# Exploring an antibody interface with a nucleoside diphosphate kinase regulator

The starting design is an antibody Fv that sits against strands and loops of a nucleoside diphosphate kinase regulator from Solimonas.

Target sequence: MSRALRPAPPLLIERGQYERLRAVALAALDALPELAGTLLDEIERATLVGADALPADVVALGRAVRYQDEASGAIRSVRVVLPHEADPATQRISVLTPVGAALIGLREAQRMPWTLNGETRVLSVLRVGELS

Starting design: VH: QVQLQQSGPGLVKPSQTLSLTCGISGDSISSSSAFWNWLRQSPSRGLEWLGRTRLDKSVTNDYAVSMKSRITINPDTSRNQFSLQLNSVTPEDTAVYYCARIPLLGGLPSRPLEVVWGRGTLVTVSS VL: QSVLTQPPSASGTPGQRVTISCSGSSSNIGANAVNWYQQVPGKPPKLLIYYDDERASGVSDRFSGSKSGTSASLAISGLQSEDEADYYCEAYDDSLKGGVFGGGTKLTVL

Computed backbone of the complex, before any changes:
């Protein structure tokens, strides 16, 4: 049995985005079983909301997000996107990456444990939405 | 209100160890909510980050690549302070040394950012 | 040699707008937030701007920051004599795993 040191934060996902996230995670199970499985577990525990009910401060596909990696203190700005839309030059990261999977559905001020190269780290959502 | 008090000798001979201490009031070195940094500044080299420490269940230290072979930063929870030791100094290590608190920002977006610097300690490395 | 590149000096007259540039790379400014510090002679640096464009507590709205690609800029509008100081940019560098600074810009108010 797993005893998490802190509960996973609650997630909010728009229903149409949930369906797309589930599809890409299922398609990736053979190639990326641990990451795709983690993403599936996260989105299946999420509270689903209608298209116009997703709060603006929730990380969603296509929204800008500023986050901090608490291990390094580094602060980064990205957009989480579907895998085929990823573009590092414009800071668009796939949801099928450790950071992308960890960010989706989180709200401003939430902290999320995530794993990078076997190391558990914490990221913090600082701001969601267009950056000035 | 967080404040940092630096102490240590201002004159060190070449080949010896430079040793400085930064006392903390208004926060705890044991808090995982900040990095505790050492930096230095000289006219020829400008402002340089030397390294940092953070306690999050265990001590994590990061050192600048250029300093890694000579530097040690130690937190002291019983005295609520952290130290800098720089071995084998040369006159090129003459600088004003600063300690600084750099907070992590997560969890409370309305929480004020308290980036705090010590007042600086001039350390001269000379025979 | 500083990792981030700033002009060594800048100048303006009271009331003018001055900008100070900071040039870096994809491993620092291109990936990570930029901070700006003001340093008055004889004092430690003081945080001015963080997150590329957010003002620290108590900092006048005459100061603003921006970032594009691997370059950042600090702007000071309505220049005043008390703005005469050294200004440093700083960012985390993913390759060096630590903070990197510009060489500083000495701002003179004429």
């Amino acid at each position: 049995m797993s005893r998490a040191l802190r509960p996973a934060p609650p997630l909010l996902i728009e229903r149409g985005q949930y369906e797309r996230l589930r599809a890409v995670a299922l398609a990736a199970l053979d190639a990326l079983p641990e990451l795709a499985g983690t993403l599936l577990d996260e989105i299946e525990r999420a509270t689903l909301v209608g298209a116009d009910a997703l709060p603006a401060d929730v990380v969603a596909l296509g929204r800008a997000v500023r986050y901090q990696d608490e291990a390094s203190g580094a602060i980064r700005s990205v957009r989480v996107v579907l895998p085929h839309e990823a573009d590092p030059a414009t800071q668009r990261i796939s949801v099928l990456t450790p950071v992308g999977a960890a960010l989706i559905g989180l709200r401003e001020a939430q902290r999320m444990p995530w794993t990078l190269n076997g190391e558990t780290r914490v990221l913090s959502v600082l701001r969601v939405g267009e950056l000035s | 209100q967080v404040q940092l008090q630096q102490s240590g000798p201002g004159l060190v001979k070449p080949s010896q160890t430079l040793s400085l201490t930064c006392g903390i009031s208004g926060d705890s070195i044991s808090s995982s909510s900040a990095f505790w940094n050492w930096l230095r500044q000289s006219p020829s080299r400008g402002l340089e980050w030397l390294g940092r420490t953070r306690l999050d269940k265990s001590v994590t230290n990061d050192y600048a690549v250029s300093m890694k072979s000579r530097i040690t930063i130690n937190p002291d929870t019983s005295r609520n302070q952290f130290s800098l030791q720089l071995n084998s100094v040369t006159p090129e290590d003459t600088a004003v040394y600063y300690c600084a608190r750099i907070p992590l920002l997560g969890g409370l977006p309305s929480r004020p950012l308290e980036v705090v610097w010590g007042r600086g300690t001039l350390v001269t490395v000379s025979s | 040699q500083s990792v981030l590149t700033q002009p060594p000096s800048a100048s303006g007259t009271p009331g003018q707008r001055v900008t100070i540039s900071c040039s870096g790379s994809s491993s620092n400014i291109g990936a990570n937030a930029v901070n700006w510090y003001q340093q008055v002679p004889g004092k430690p640096p003081k945080l001015l701007i963080y997150y590329d464009d957010e003002r620290a507590s108590g900092v006048s709205d005459r100061f603003s920051g921006s970032k594009s690609g691997t370059s950042a800029s600090l702007a000071i509008s309505g220049l005043q004599s008390e703005d005469e100081a050294d200004y440093y940019c700083e960012a985390y560098d993913d390759s060096l795993k630590g903070g990197v600074f510009g060489g500083g810009t000495k701002l003179t108010v004429l």

VH covers target Q68 and the turn from E70 to G73. VL follows the target strand through A74, I75 and R76, and reaches R66 and R127. Binder residues are marked VH or VL, and numbering runs sequentially along each chain. All structures and binding effects here are computed estimates, untested by experiment. Each design is compared with the template, the best design so far.

## VH F35E

Q: VH F35, in CDR-H1, rests against target S72 and G73. Would glutamate here be predicted to bind less well?

A: Yes, far less well, and no reliable pose emerges. A charged group probably cannot replace a flat ring lying against this turn.

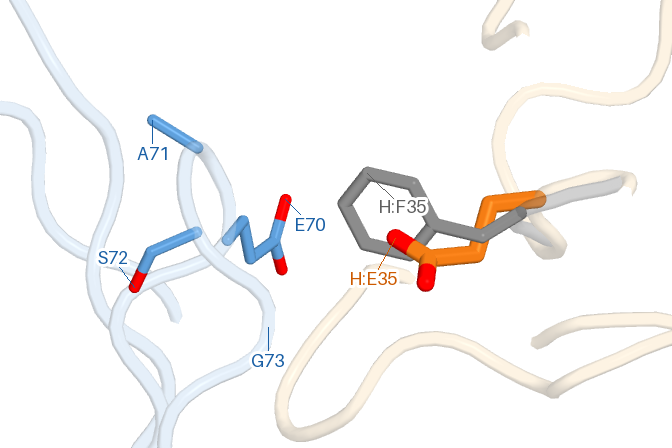
VH F35E overlaid on the template's pose, with the old side chain gray, the new one orange and target E70 to G73 blue. In every panel, a dashed line is a polar contact in that particular model; the description keeps to bonds found in a majority of the models.

## VH R52Y and R54Y, VL Y51W and D53E

Q: In CDR-H2, VH R52 and R54 hydrogen-bond to the target backbone at S72 and E70, respectively. In CDR-L2, VL Y51 contacts target R66, I75 and L126, while VL D53 grazes the surface. True or false: changing all four weakens predicted binding.

A: True, and greatly. The pose becomes uncertain. Losing both arginine hydrogen bonds is a plausible cause, though no change is isolated.

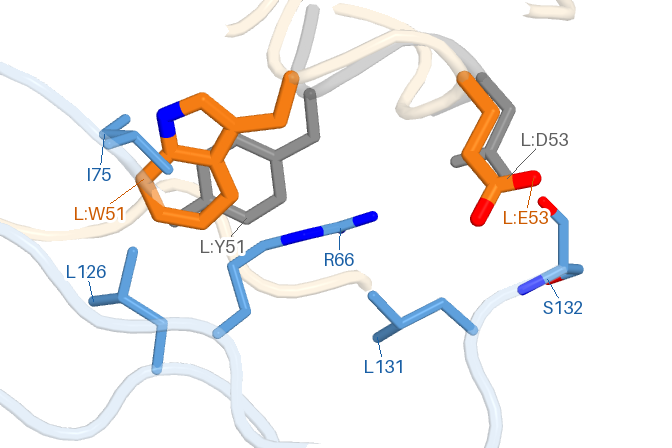
VL Y51W and D53E overlaid on the template's pose, near target R66, I75 and L126.

## VH F35M

Q: Methionine replaces the VH F35 ring that covers target S72 and G73. Does modeled binding get worse or better?

A: Much worse, most likely, with no dependable pose. Even a hydrophobic substitute falls short, suggesting that the ring's shape matters.

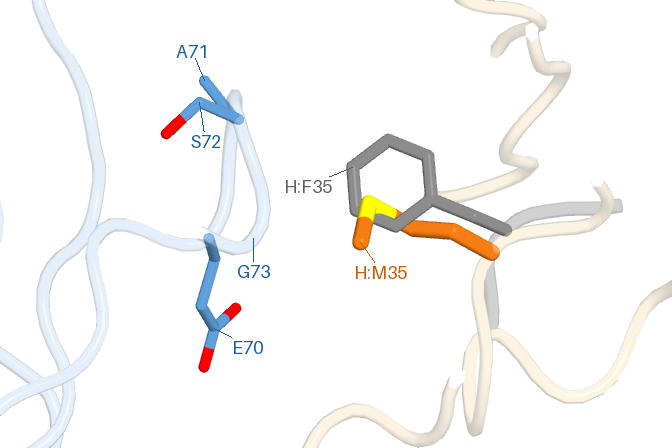
VH F35M beside target E70 to G73.

## VH S32D

Q: VH S32, in CDR-H1, has no consistent target contact. Would ordering the aspartate version give a better predicted binder?

A: Yes, and it becomes the template. VH D32 makes no consistent contact either, so direct contacts do not explain the gain.

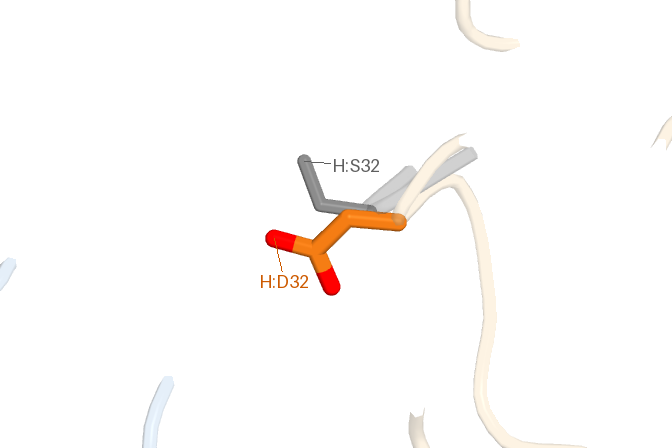
VH S32D, with no target residue close enough to show.

## VH R52L

Q: VH R52 hydrogen-bonds to the backbone of target S72. Would leucine be preferred for engaging the target?

A: No, the template is expected to bind far better. This design has no reliable placement, perhaps because leucine's side chain cannot donate that hydrogen bond.

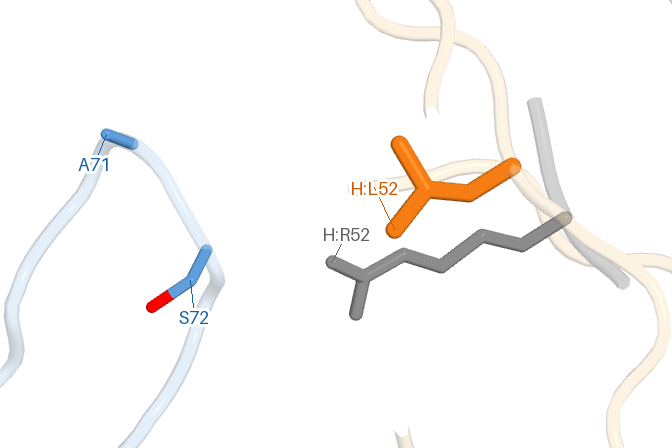
VH R52L near target A71 and S72.

## VH R54Y

Q: VH R54 holds target E70 through packing, a backbone hydrogen bond and a salt bridge. Choose a label for tyrosine's predicted effect: beneficial, detrimental or neutral.

A: Strongly detrimental, leaving the pose unresolved. Tyrosine lacks the positive charge that seems to suit this acidic spot.

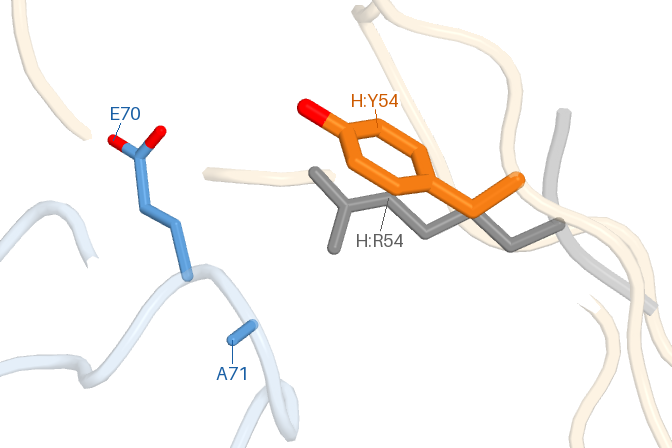
VH R54Y near target E70 and A71.

## VH F35S and L105K, VL N32A and A33V

Q: VH F35 covers the turn, and VH L105, in CDR-H3, contacts target Q68 and L126. In CDR-L1, VL N32 hydrogen-bonds to target R76, and VL A33 pairs backbones with target I75. Would these four changes lower predicted affinity?

A: Yes, sharply, and no convincing pose remains. Removing the VH F35 ring may be enough, judging by earlier designs, but the other changes could contribute.

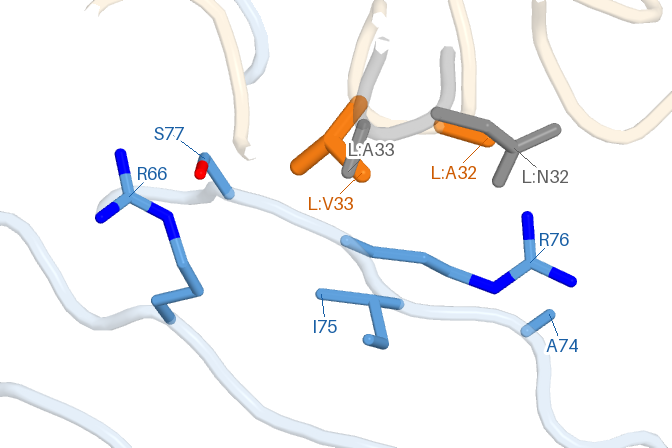
VL N32A and A33V near target A74, I75 and R76.

## VH G106S

Q: VH G106, in CDR-H3, brushes target Q68, E70, R111 and S124. True or false: the serine version is modeled to bind less tightly.

A: True. VH S106 only grazes target R3, and VH L104 and VH R111 lose their contacts with target E70, although VL D53 gains one with target S132. The loop may need glycine's flexibility.

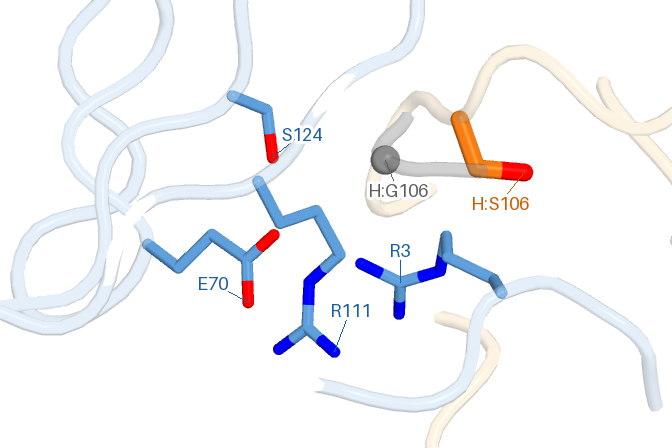
VH G106S among target R3, E70, R111 and S124.

## VH L104F, G106A and G107D, VL A33V

Q: VH L104 leans on target E70, VH G106 and G107 skim the surface, and VL A33 pairs with target I75. Does changing them together make predicted binding worse or better?

A: Far worse, with no trustworthy pose. Every replacement is larger, so crowding is plausible, but none can be singled out.

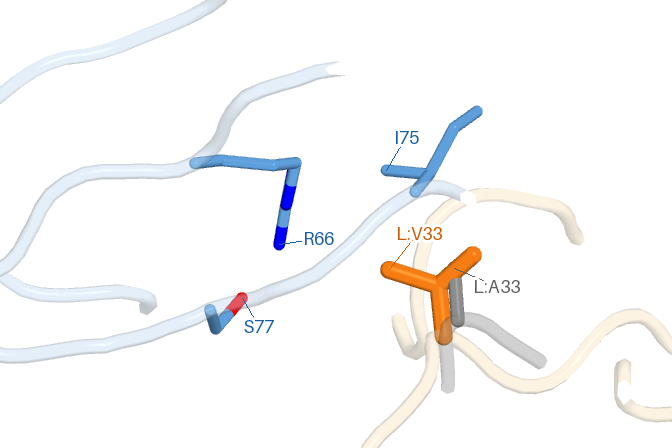
VL A33V near target R66, I75 and S77.

## VH L113Y

Q: VH L113, in CDR-H3, makes no lasting target contact. Should we expect a better binder from tyrosine?

A: Yes, predicted binding improves, and this becomes the template. VH Y113 reaches target I75, and VH D32 gains a salt bridge and hydrogen bond with target R3. These gains may outweigh the losses, which include the salt bridge from VH R111 to target E70.

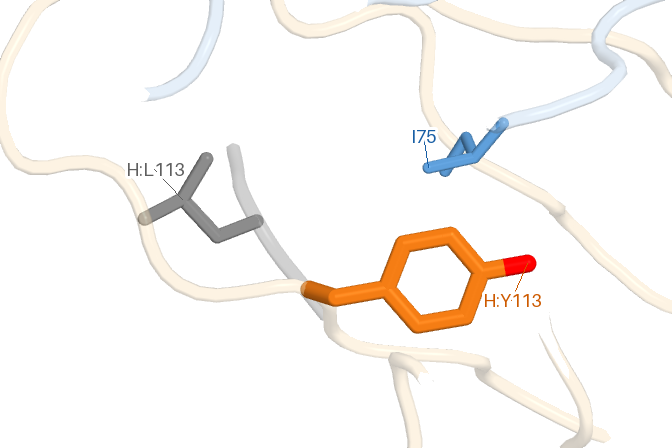
VH L113Y beside target I75, with the previous binder overlaid on the new pose.

## VL N32E

Q: VL N32 hydrogen-bonds to target R76. Would glutamate be the preferred partner?

A: No, the template's computed binding is far better, and this design finds no clear pose. Despite the complementary charge, glutamate may be too long, or be repelled by VL D94, which also engages target R76.

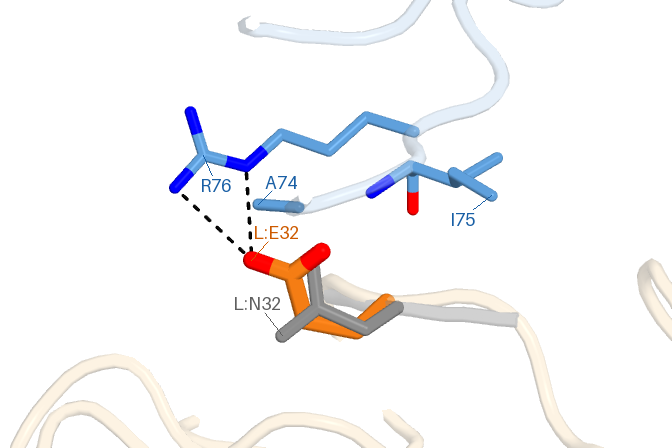
VL N32E beside target A74, I75 and R76.

## VL Y51A

Q: VL Y51 lies against target R66 and I75. Is trimming it to alanine predicted to be beneficial, detrimental or neutral?

A: About neutral, so the template stays. VL A51 keeps both contacts and adds a backbone hydrogen bond to target R66, which also gains salt bridges from VL D53 and E54. The ring appears dispensable.

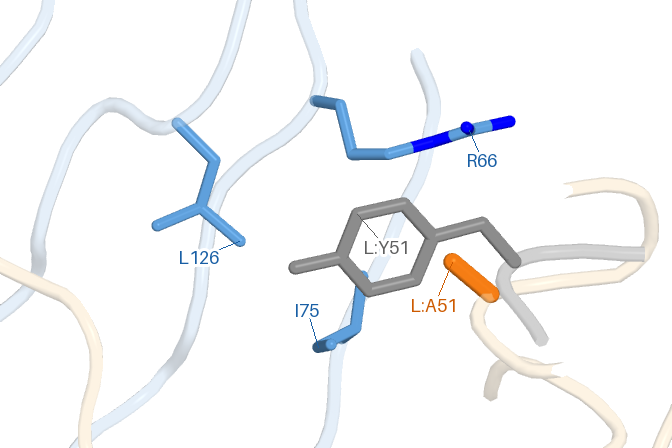
VL Y51A near target R66, I75 and L126.

## VH G107P

Q: VH G107 shares a backbone hydrogen bond with target A109. Would the proline version be expected to bind less well?

A: Yes, less well. VH P107 holds no steady contact, the pose shifts, and VL N32 loses its bond to target R76. Proline's rigidity and missing amide hydrogen probably disturb the loop.

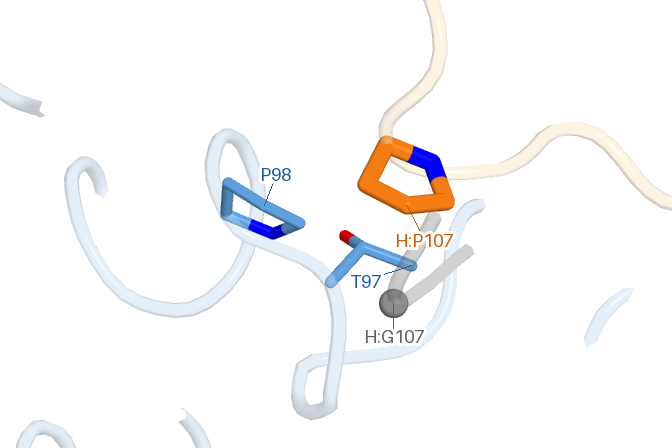
VH G107P near target T97 and P98, with the template overlaid on the new pose.

## VH P103Y

Q: VH P103, in CDR-H3, hydrogen-bonds through its backbone to target Q68. True or false: tyrosine loosens predicted binding.

A: True, by a wide margin, and the placement becomes unreliable. Proline may hold this backbone in position.

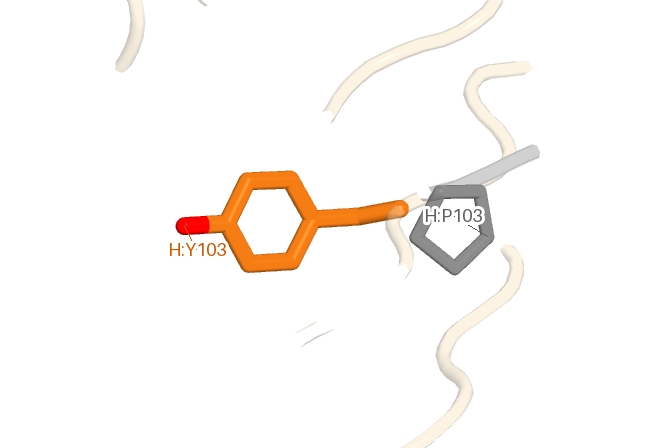
VH P103Y overlaid on the template's pose, with no target residue close enough to show.

## VH R54T, L105E, L108G and P109D

Q: VH R54 bridges to target E70 and VH L105 bonds to target Q68, while VH L108 and P109 touch target R3 and A109, respectively. Does this set make computed binding worse or better?

A: Much worse. The antibody adopts a different pose, with VH T54 disengaged and VH E105 and G108 meeting target T97. Removing an arginine while adding two acids plausibly disfavors the site around target E70.

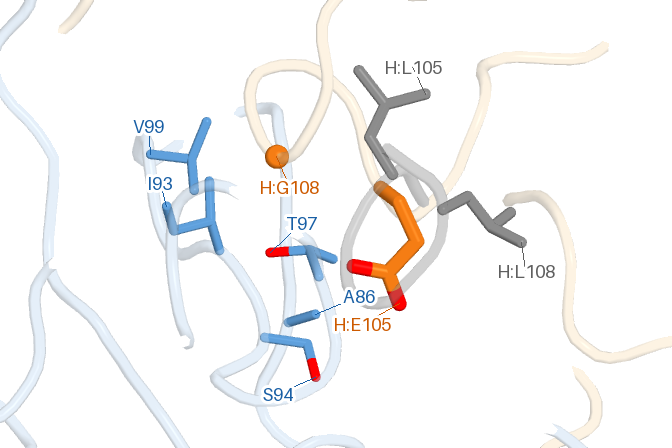
VH L105E and L108G near target T97 and V99, with the template overlaid on the new pose.

## VH L105G, VL Y51A, D53Y and G99L

Q: The VH L105 backbone bonds to target Q68, and VL Y51 touches target R66 and I75. VL D53 grazes target L131 and S132, while VL G99, in CDR-L3, has no steady contact. Would ordering this combination give a better predicted binder?

A: Yes, and all four changes enter the template. VH G105 keeps the backbone bond, VL A51 touches target R66, and VL Y53 and L99 make no steady contact. VH L108 now rests on target A109 and L126, while VH L104, G106 and G107 each lose a contact. Glycine may let the loop resettle, but no single change can take the credit.

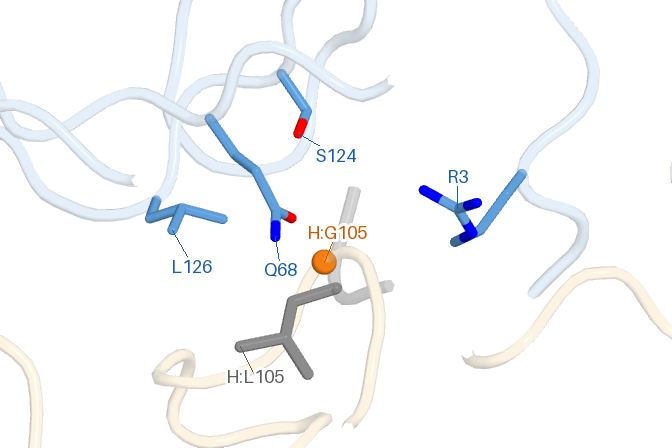
VH L105G among target R3, Q68, S124 and L126.

## VL D94E

Q: VL D94, in CDR-L3, forms a salt bridge with target R76. Would glutamate be preferred?

A: No, predicted binding is about equal, so the template stays. The bridge persists, and VL N32 adds contact with target A74. Charge seems to matter more than length here.

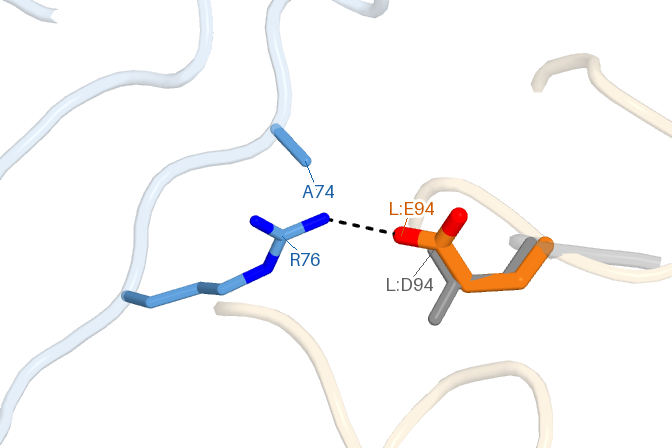
VL D94E near target A74 and R76.

## The resulting design

The best design carries VH S32D, L105G and L113Y with VL Y51A, D53Y and G99L. It is predicted to bind far better than the start, with a confidently modeled interface.

Final sequence: VH: QVQLQQSGPGLVKPSQTLSLTCGISGDSISSDSAFWNWLRQSPSRGLEWLGRTRLDKSVTNDYAVSMKSRITINPDTSRNQFSLQLNSVTPEDTAVYYCARIPLGGGLPSRPYEVVWGRGTLVTVSS VL: QSVLTQPPSASGTPGQRVTISCSGSSSNIGANAVNWYQQVPGKPPKLLIYADYERASGVSDRFSGSKSGTSASLAISGLQSEDEADYYCEAYDDSLKGLVFGGGTKLTVL

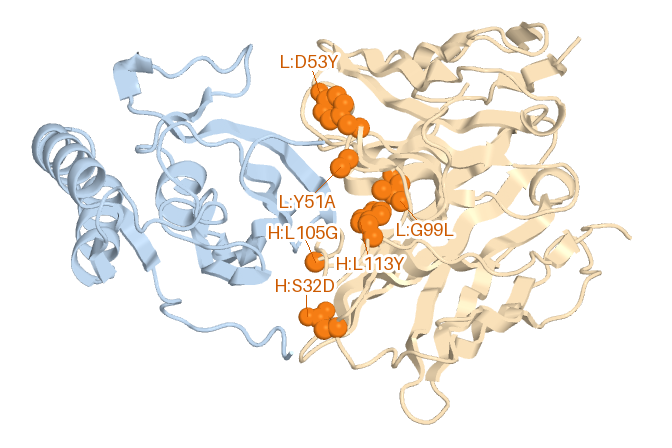
The final complex, with the target pale blue, the binder pale orange and changed side chains as orange spheres.

## What this target wants

At the target's E70 to G73 turn, the predictions favor phenylalanine at VH 35 and hydrogen-bonding arginines at VH 52 and 54. Along target I75 and R76, they favor keeping neutral VL N32 and accept either acid at VL 94. Small VL A33 pairs with this strand, though it was never changed alone, and acidic VL E54 meets target R66 and R127.

Aspartate at VH 32 and tyrosine at VH 113 each improve predicted binding, although the tyrosine's contact with target I75 is not a steady feature of the final model. VH 105 and VL 51 can be small.

The predictions favor preserving VH P103, G106 and G107, probably for the shape of CDR-H3. They argue against replacing the ring or arginines at the turn, and against adding an acid merely because a target arginine is nearby.